The target is ribosome maturation factor RimP.

Target sequence: MQEALLKCVHEVLSATAGTKAEGVYFIGMTVKGSVVHRKIDVVVDADSGVRIDQCAFLSRRLRERLEEDEEMIGILGDNFDLVVGSPGLGEPIILDRQYGRHVGRLLRVSYSDLEGVEHELTGHLLEVSLAEGAGSIMLKPRVEKKKGKGEELENITLELGAVLRAVPEAEI

Starting minibinder: MIRIKFSNKMPSEETLELLLKKVGISEKDFPKFIEIEPNGIKLSNLEDKKLNEYLELLGEVAEKNGISFQVKED

Modelled complex:
């Protein structure tokens, strides 16, 4: 079921050239509920952030694609919920291409150093490099709130392969 | 009919109604087109042109305010 559904989702996303949904890409999908009422939740993003009208367009296109597919009709019937939405604020970044739209934003980043020790850093995302297999991000560490010692922290560059988790945070 | 849920915060009712006015809907007719829910809105009876324009305007508001969303269309 999920593999066939994912195929339909990817077909819809790949057929958006010239439409308002051009440039929208897949983040993830969850399928919940029972065989009599499935709930399909598709999350998408775009390099400048995905818009509500793009999600509405994709929701309509995907529903049409599922309802005209005999295999999917047999699996889902016509009593399913379909939701298309943006990533939630505070949810982890899971794809390297997502970093670009967060430039300037505060990130909480967990990473592993060369010795395998885990660290956490909160800082502003300054630069993103998306080299295949060698991507990196540069962060300006946020000044620690403790007042005792105030040595300026240098910018830090992390290879994306060392990043364990990155979460965009609201700044007020 | 289309339902939009907002994940972290919701545009004000005044904003949602202003956007209807911008697409040419008379204030007395707002209840025919929008139903305000606790964390979302339900839009119905809008012709496709006005619906698309409304969703574009709403999307701009959501982006400006860092609002994430889920869209369900029936």
């Amino acid at each position: 079921m999920q593999e066939a559904l994912l195929k339909c989702v990817h077909e819809v996303l790949s057929a958006t050239a010239g439409t308002k949904a051009e440039g929208v890409y897949f983040i993830g999908m969850t399928v919940k509920g029972s065989v009599v009422h499935r709930k399909i939740d598709v999350v998408v993003d775009a390099d400048s952030g995905v818009r509500i009208d793009q999600c509405a367009f994709l929701s309509r296109r995907l529903r049409e694609r599922l309802e005209e597919d005999e295999e999917m009709i047999g699996i889902l019937g016509d009593n399913f919920d379909l939701v298309v939405g943006s990533p939630g604020l505070g949810e982890p970044i899971i794809l390297d291409r997502q970093y670009g739209r967060h430039v300037g934003r505060l990130l909480r980043v967990s990473y592993s150093d060369l010795e395998g020790v885990e660290h956490e850093l909160t800082g502003h995302l300054l630069e993103v490099s998306l080299a295949e297999g060698a991507g990196s991000i540069m962060l300006k560490p946020r000044v620690e709130k403790k007042k005792g010692k105030g040595e300026e922290l240098e910018n830090i560059t992390l290879e994306l392969g060392a990043v364990l988790r990155a979460v965009p945070e609201a700044e007020i | 009919m289309i339902r939009i849920k907002f994940s972290n915060k919701m545009p004000s009712e005044e904003t949602l109604e202003l956007l209807l006015k911008k697409v040419g809907i008379s204030e007395k007719d707002f209840p025919k087109f929008i139903e305000i829910e606790p964390n979302g809105i339900k839009l119905s009876n809008l012709e496709d042109k006005k619906l698309n324009e409304y969703l574009e305007l709403l999307g701009e508001v959501a982006e400006k305010n860092g609002i994430s969303f889920q869209v369900k269309e029936d």

Nothing was measured in a lab: every structure and outcome here is a computational prediction.

## Trial 1: Phe69 to Thr

Changing Phe69 to Thr gave what was likely a far poorer binder than the template, the best design so far. On the binder's fourth strand, Phe69 had nestled against target Val50, Arg51, Ile52, Cys55 and Ser86, its backbone hydrogen bonding to Ser86. The mutant could not be placed reliably on the target, perhaps because small, polar Thr could not cover this largely hydrophobic patch.

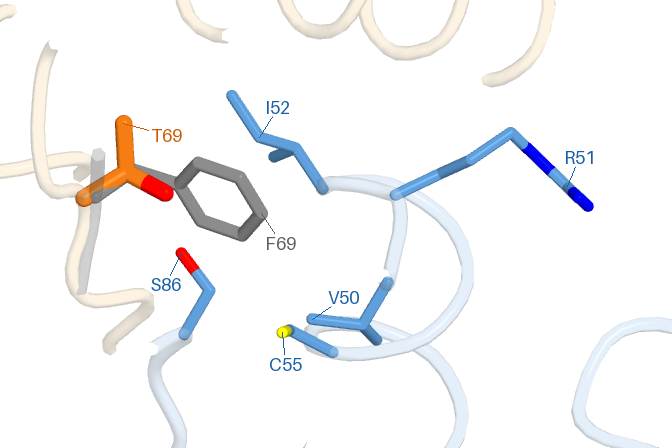
Binder Phe69 (gray) to Thr (orange), with target Val50, Arg51, Ile52, Cys55 and Ser86 in blue. In every panel, a dashed line is a polar contact in that particular model; some don't hold up in repeat predictions, and the text doesn't count them.

## Trial 2: Phe69 to Met

Phe69 to Met was predicted to make the design bind far worse, and no dependable bound arrangement emerged. Met is hydrophobic but flexible, which suggested that the patch around target Ile52 and Cys55 needed the shape of a flat ring too.

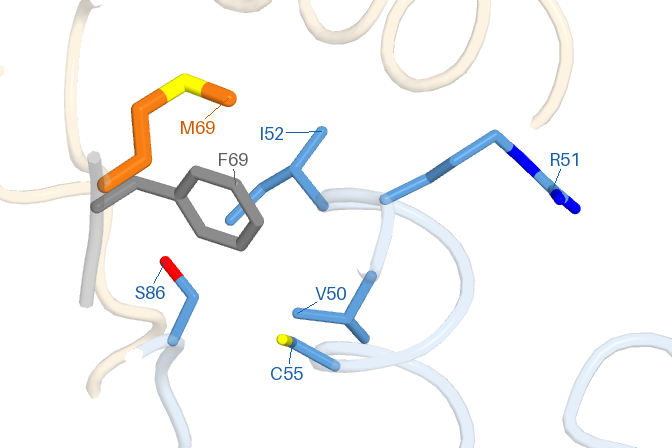
Binder Phe69 to Met, beside target Val50, Arg51, Ile52, Cys55 and Ser86.

## Trial 3: Leu55 to Tyr

Checked in silico, Leu55 to Tyr looked like a wash. On the binder's third helix, Leu55 had rested against target Asp53, while the larger Tyr also reached Ile52 and Ala56.

Elsewhere, binder Asn52 gained a hydrogen bond to target Lys20, and binder Glu63 a salt bridge to target Arg105. Binder Ile4, Asn8 and Glu56 lost their respective contacts with target Ile52, Leu89 and Lys20. The gains and losses may have cancelled, and Leu55 stayed.

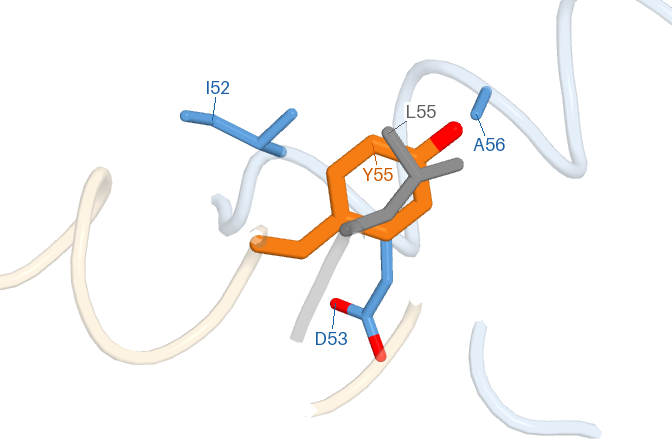
Binder Leu55 to Tyr, with target Ile52, Asp53 and Ala56.

## Trial 4: Ile4 to Phe and Val71 to Leu

Ile4 to Phe with Val71 to Leu likely made a much poorer binder than the template. Ile4, on the first strand, had touched target Ile52. Val71, on the fourth, had fitted against target Cys55 and Ala56 and paired backbones with Val84. The mutant's placement was uncertain. Either larger side chain could have crowded the interface, but neither was tested alone.

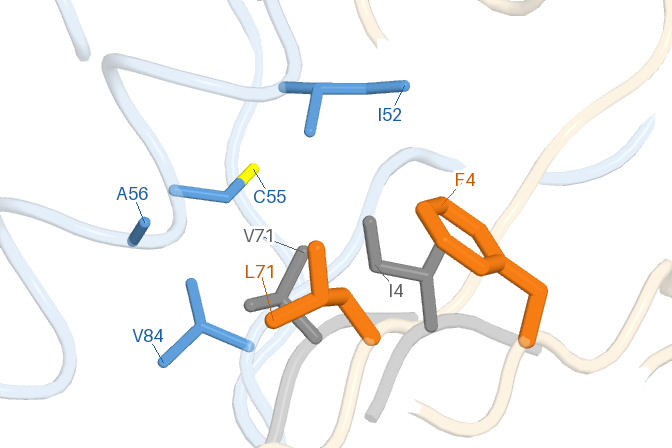
Binder Ile4 to Phe and Val71 to Leu, with target Ile52, Cys55, Ala56 and Val84.

## Trial 5: Phe69 to Leu

Phe69 to Leu made predicted binding far worse, leaving no trustworthy model of the complex. Leu is greasy, but its shorter, branched shape probably could not replace the ring between target Val50 and Ser86.

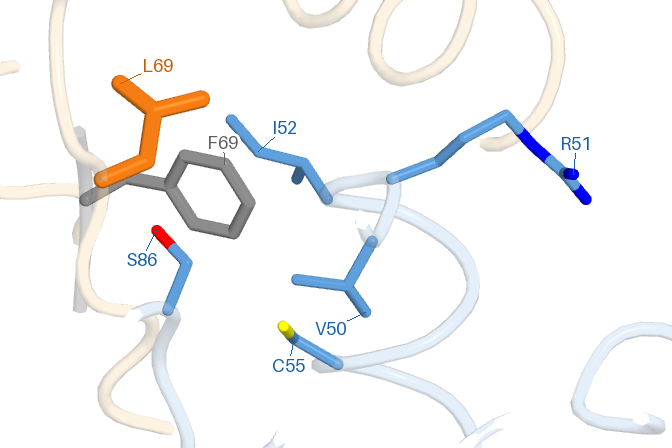
Binder Phe69 to Leu, near target Val50, Arg51, Ile52, Cys55 and Ser86.

## Trial 6: Leu51 to Ile

In silico, Leu51 to Ile looked like an even trade and was not kept. Neither side chain made lasting contact with the target from this spot on the third helix, which may explain the indifference.

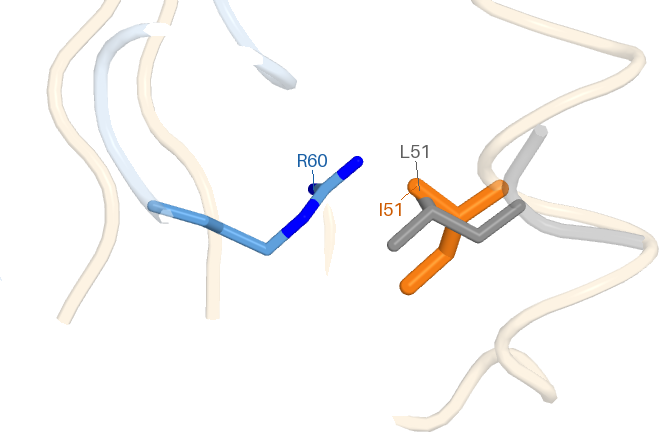
Binder Leu51 to Ile, with target Arg60.

## Trial 7: Leu58 to Lys

Leu58 to Lys gave a likely poorer binder than the template. Leu58 had leaned from the third helix onto target Ile52, and the mutant had no clear docking position. Putting a charge against that hydrophobic side chain was plausibly the cost.

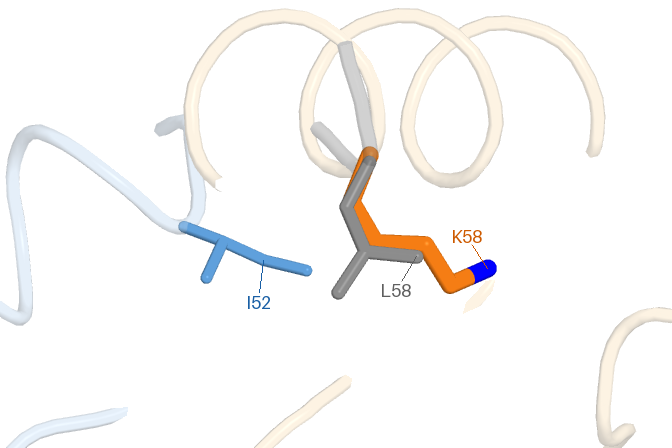
Binder Leu58 to Lys, beside target Ile52.

## Trial 8: Phe69 to Tyr and Lys72 to Asn

Together, Phe69 to Tyr and Lys72 to Asn were predicted to make binding much worse. Tyr added a hydroxyl to the ring, while Asn removed the charge behind the fourth strand's salt bridge to target Asp81. With no reliable complex and both mutations made at once, this trial could not divide the blame.

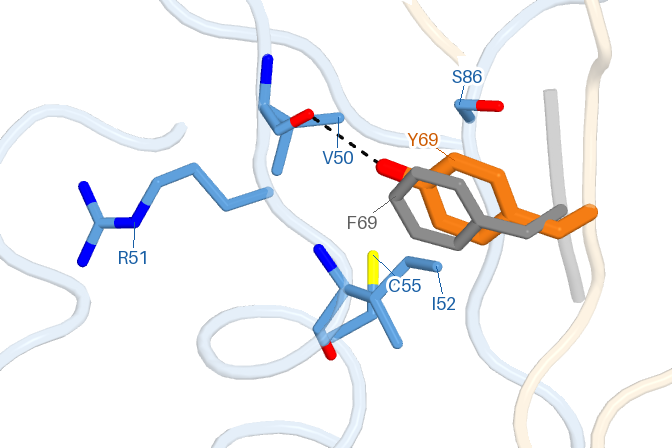
Binder Phe69 to Tyr, with target Val50, Arg51, Ile52, Cys55 and Ser86.

## Trial 9: Phe69 to Tyr

Checked computationally on its own, Phe69 to Tyr looked like a major downgrade, so it would have sufficed to sink the previous trial. The bound position was again unresolved. The extra hydroxyl may have lacked room, or a hydrogen bonding partner, in the patch around target Val50 and Cys55.

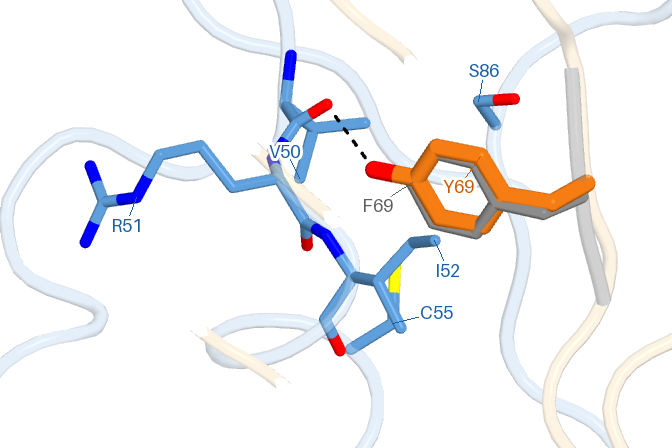
Binder Phe69 to Tyr, beside target Val50, Arg51, Ile52, Cys55 and Ser86.

## Trial 10: Phe69 to Leu and Glu73 to Arg

Phe69 to Leu with Glu73 to Arg likely produced a far poorer binder than the template, without a convincing bound structure. Glu73, at the end of the fourth strand, had formed a salt bridge with target Arg60, which Arg might repel. But Leu69 had been very damaging alone, so the effect of reversing the charge remained unknown.

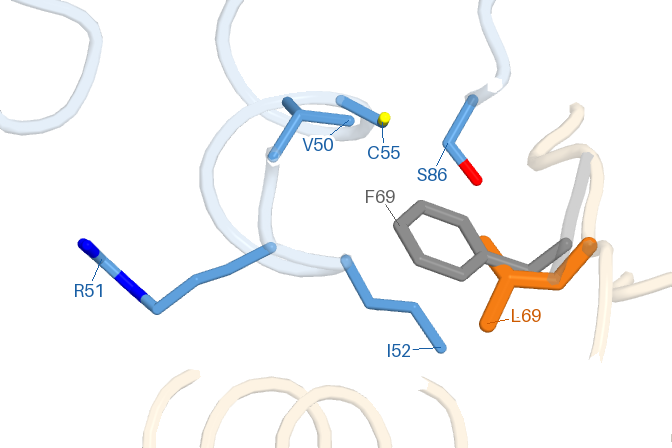
Binder Phe69 to Leu, with target Val50, Arg51, Ile52, Cys55 and Ser86.

## Trial 11: Glu73 to Gln

Glu73 to Gln left predicted binding about the same, and the starting design remained the template. Neutral Gln gave up the salt bridge and only grazed target Ala56, Ser59, Arg60 and Arg63. Binder Glu56 also lost its bridge to target Lys20. Apparently these charge pairs contributed little, as is common where water competes for them.

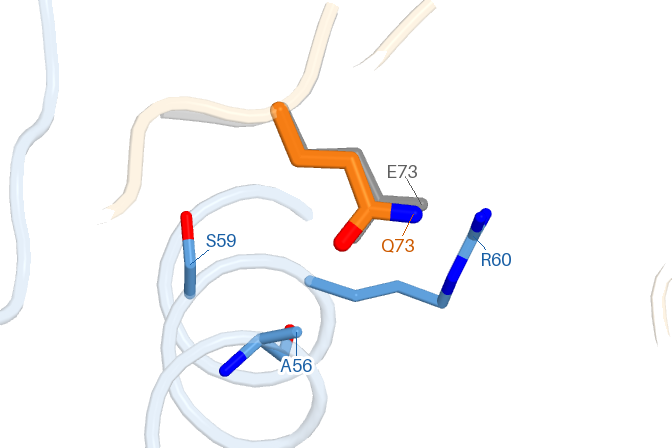
Binder Glu73 to Gln, near target Ala56, Ser59 and Arg60.

## Trial 12: Gly66 to Gln

In silico, Gly66 to Gln looked like a large upgrade, and the mutant became the template. In the loop before the fourth strand, Gly66 had only brushed target Leu89. Gln lay against target Arg105 and hydrogen bonded to it, a job that suits a long side chain tipped with an amide.

Nearby, binder Ser68 gained hydrogen bonds to the backbone of target Pro87 and Leu89, suggesting a better anchored loop. The salt bridge from binder Glu56 to target Lys20 was lost.

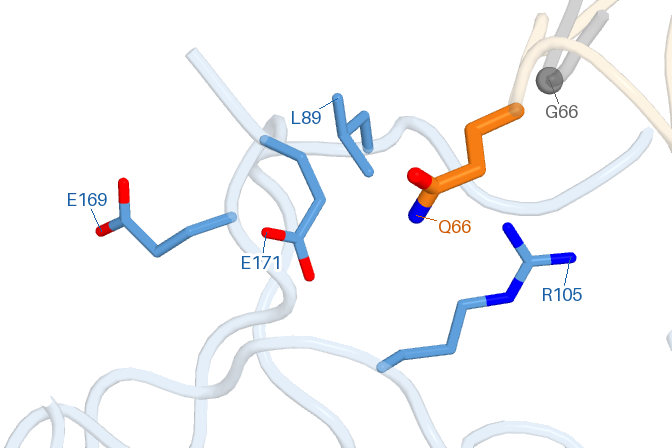
Binder Gly66 to Gln, with target Leu89, Arg105, Glu169 and Glu171.

## Trial 13: Leu55 to Ile

Leu55 to Ile likely made a far poorer binder than the new template. There, Leu55 touched target Ile52 and Asp53, but Ile kept only Asp53. Binder Ser68 also lost its bond to target Leu89, although binder Glu73 gained packing against target Arg60. Since Leu and the tolerated Tyr could both reach target Ile52, Ile's branching close to the backbone may have been a poor fit.

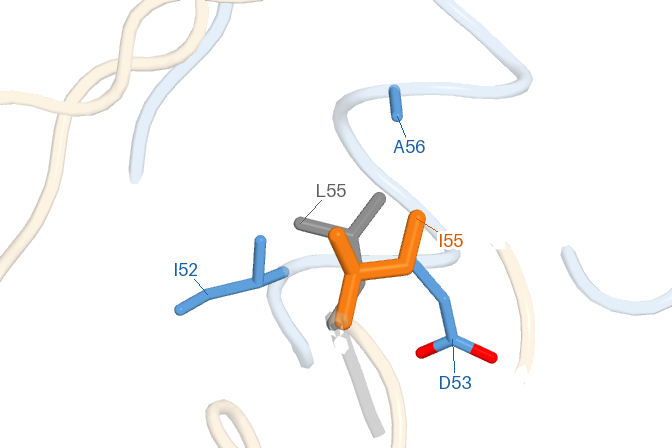
Binder Leu55 to Ile, beside target Ile52, Asp53 and Ala56.

## Trial 14: Phe69 to Glu

Phe69 to Glu was computed to make the design bind far worse, with no credible placement on the target. Besides losing the ring, it would probably have had to bury a charge beside target Val50 and Ile52.

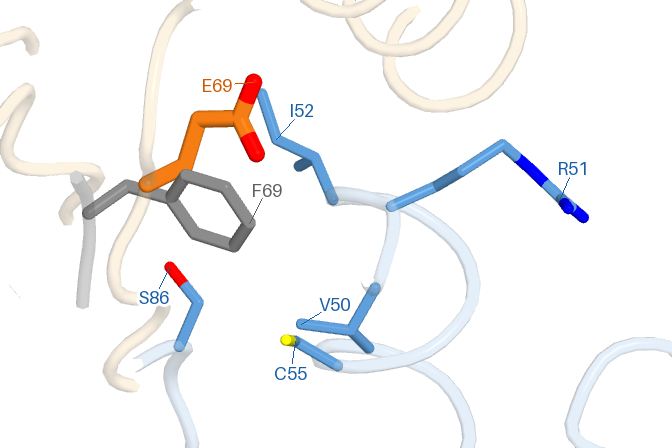
Binder Phe69 to Glu, with target Val50, Arg51, Ile52, Cys55 and Ser86.

## Trial 15: Asn52 to Gln and Glu56 to Arg

Modelled together, Asn52 to Gln and Glu56 to Arg looked like a wash. On the third helix, Gln52 turned a glancing contact with target Lys20 into a hydrogen bond. Arg56 removed a like-charge pairing with target Asp53 but scarcely reached that residue, giving up Glu's packing. These effects may have balanced, and neither mutation was carried forward.

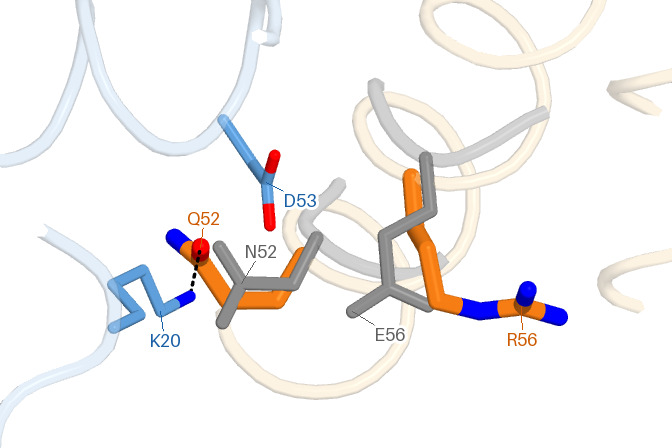
Binder Asn52 to Gln and Glu56 to Arg, with target Lys20 and Asp53.

## Trial 16: Phe69 to Met

Phe69 to Met, now alongside Gln66, again gave a likely far poorer binder than the template. Its position on the target was uncertain, so the added loop contacts apparently could not make up for the missing ring.

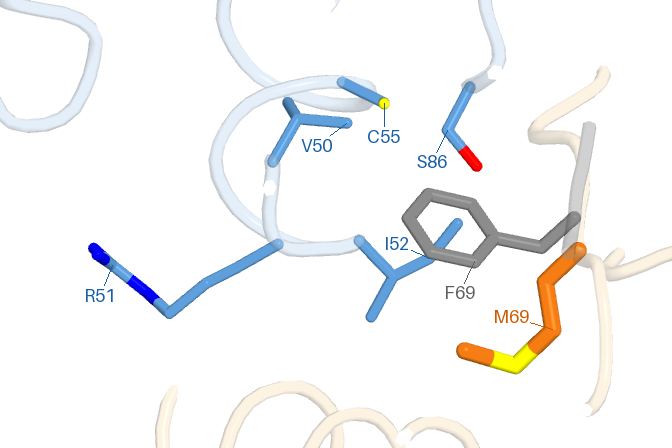
Binder Phe69 to Met, near target Val50, Arg51, Ile52, Cys55 and Ser86.

## Trial 17: Glu73 to Asn

Glu73 to Asn made predicted binding better and joined Gln66 in the template. It traded the salt bridge with target Arg60 for a hydrogen bond to the backbone of target Ala56. Gln had made no difference here in the earlier template, so Asn's shorter reach may have positioned its amide better.

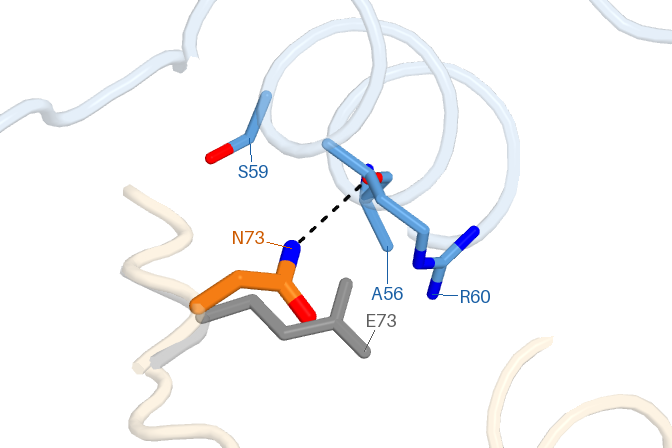
Binder Glu73 to Asn, with target Ala56, Ser59 and Arg60.

## Trial 18: Glu56 to Gln and Gly59 to Ser

Checked in silico, Glu56 to Gln with Gly59 to Ser looked like an upgrade, and both were kept. Gln56 removed the negative charge near target Asp53, only skimming it and Arg51. Further along the third helix, Gly59 had hardly met target Ile52, whereas Ser hydrogen bonded to its backbone and rested against target Arg51.

Binder Ile4 gained packing against target Ile52, binder Glu63 a salt bridge to target Arg101, and binder Asp74 a backbone hydrogen bond to target Arg60. Binder Ser68 and Lys72 lost packing against target Gly88 and Asp81, respectively. Reduced repulsion and the new Ser contacts could both have helped, but their effects were not separated.

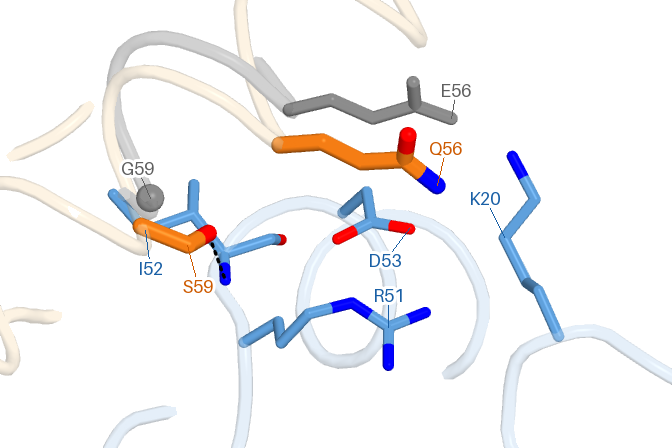
Binder Glu56 to Gln and Gly59 to Ser, with target Lys20, Arg51, Ile52 and Asp53.

## What RimP wants from a binder

The best design carried Glu56 to Gln, Gly59 to Ser, Gly66 to Gln and Glu73 to Asn. It was predicted to bind far better than the start, with a confidently modelled interface.

Final sequence: MIRIKFSNKMPSEETLELLLKKVGISEKDFPKFIEIEPNGIKLSNLEDKKLNEYLQLLSEVAEKNQISFQVKND

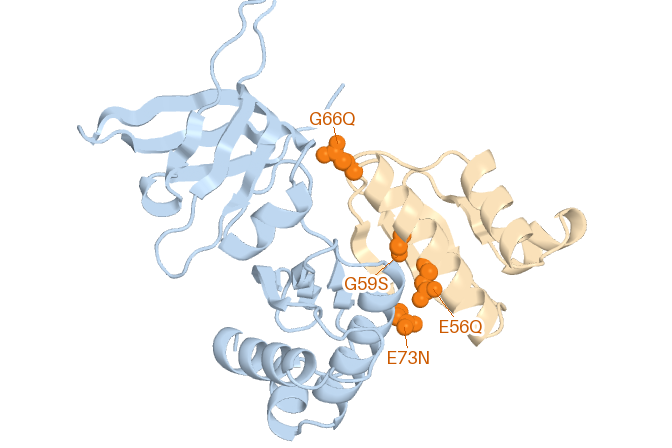
The final complex, with the target in pale blue, the binder in pale orange and the mutated side chains as orange spheres.

The predictions favored a binder strand pairing with the backbone of target Val84 and Ser86, with Phe69 and Val71 covering the surface from target Val50 to Ala56. Around target Ile52, they favored keeping the binder's hydrophobic Ile4, Leu55 and Leu58, though Tyr was tolerated at 55.

Around that core, they favored neutral hydrogen bonding side chains: binder Gln66 by target Arg105, binder Asn73 by target Ala56, and binder Gln56 and Ser59, as a pair, near target Arg51 to Asp53. The salt bridges to target Lys20 and Arg60 appeared dispensable.

Above all, the predictions argued against replacing binder Phe69, where Thr, Met, Leu, Tyr and Glu were all very costly. They also disfavored Ile at binder position 55, Lys at 58, and the combination of Phe at 4 with Leu at 71.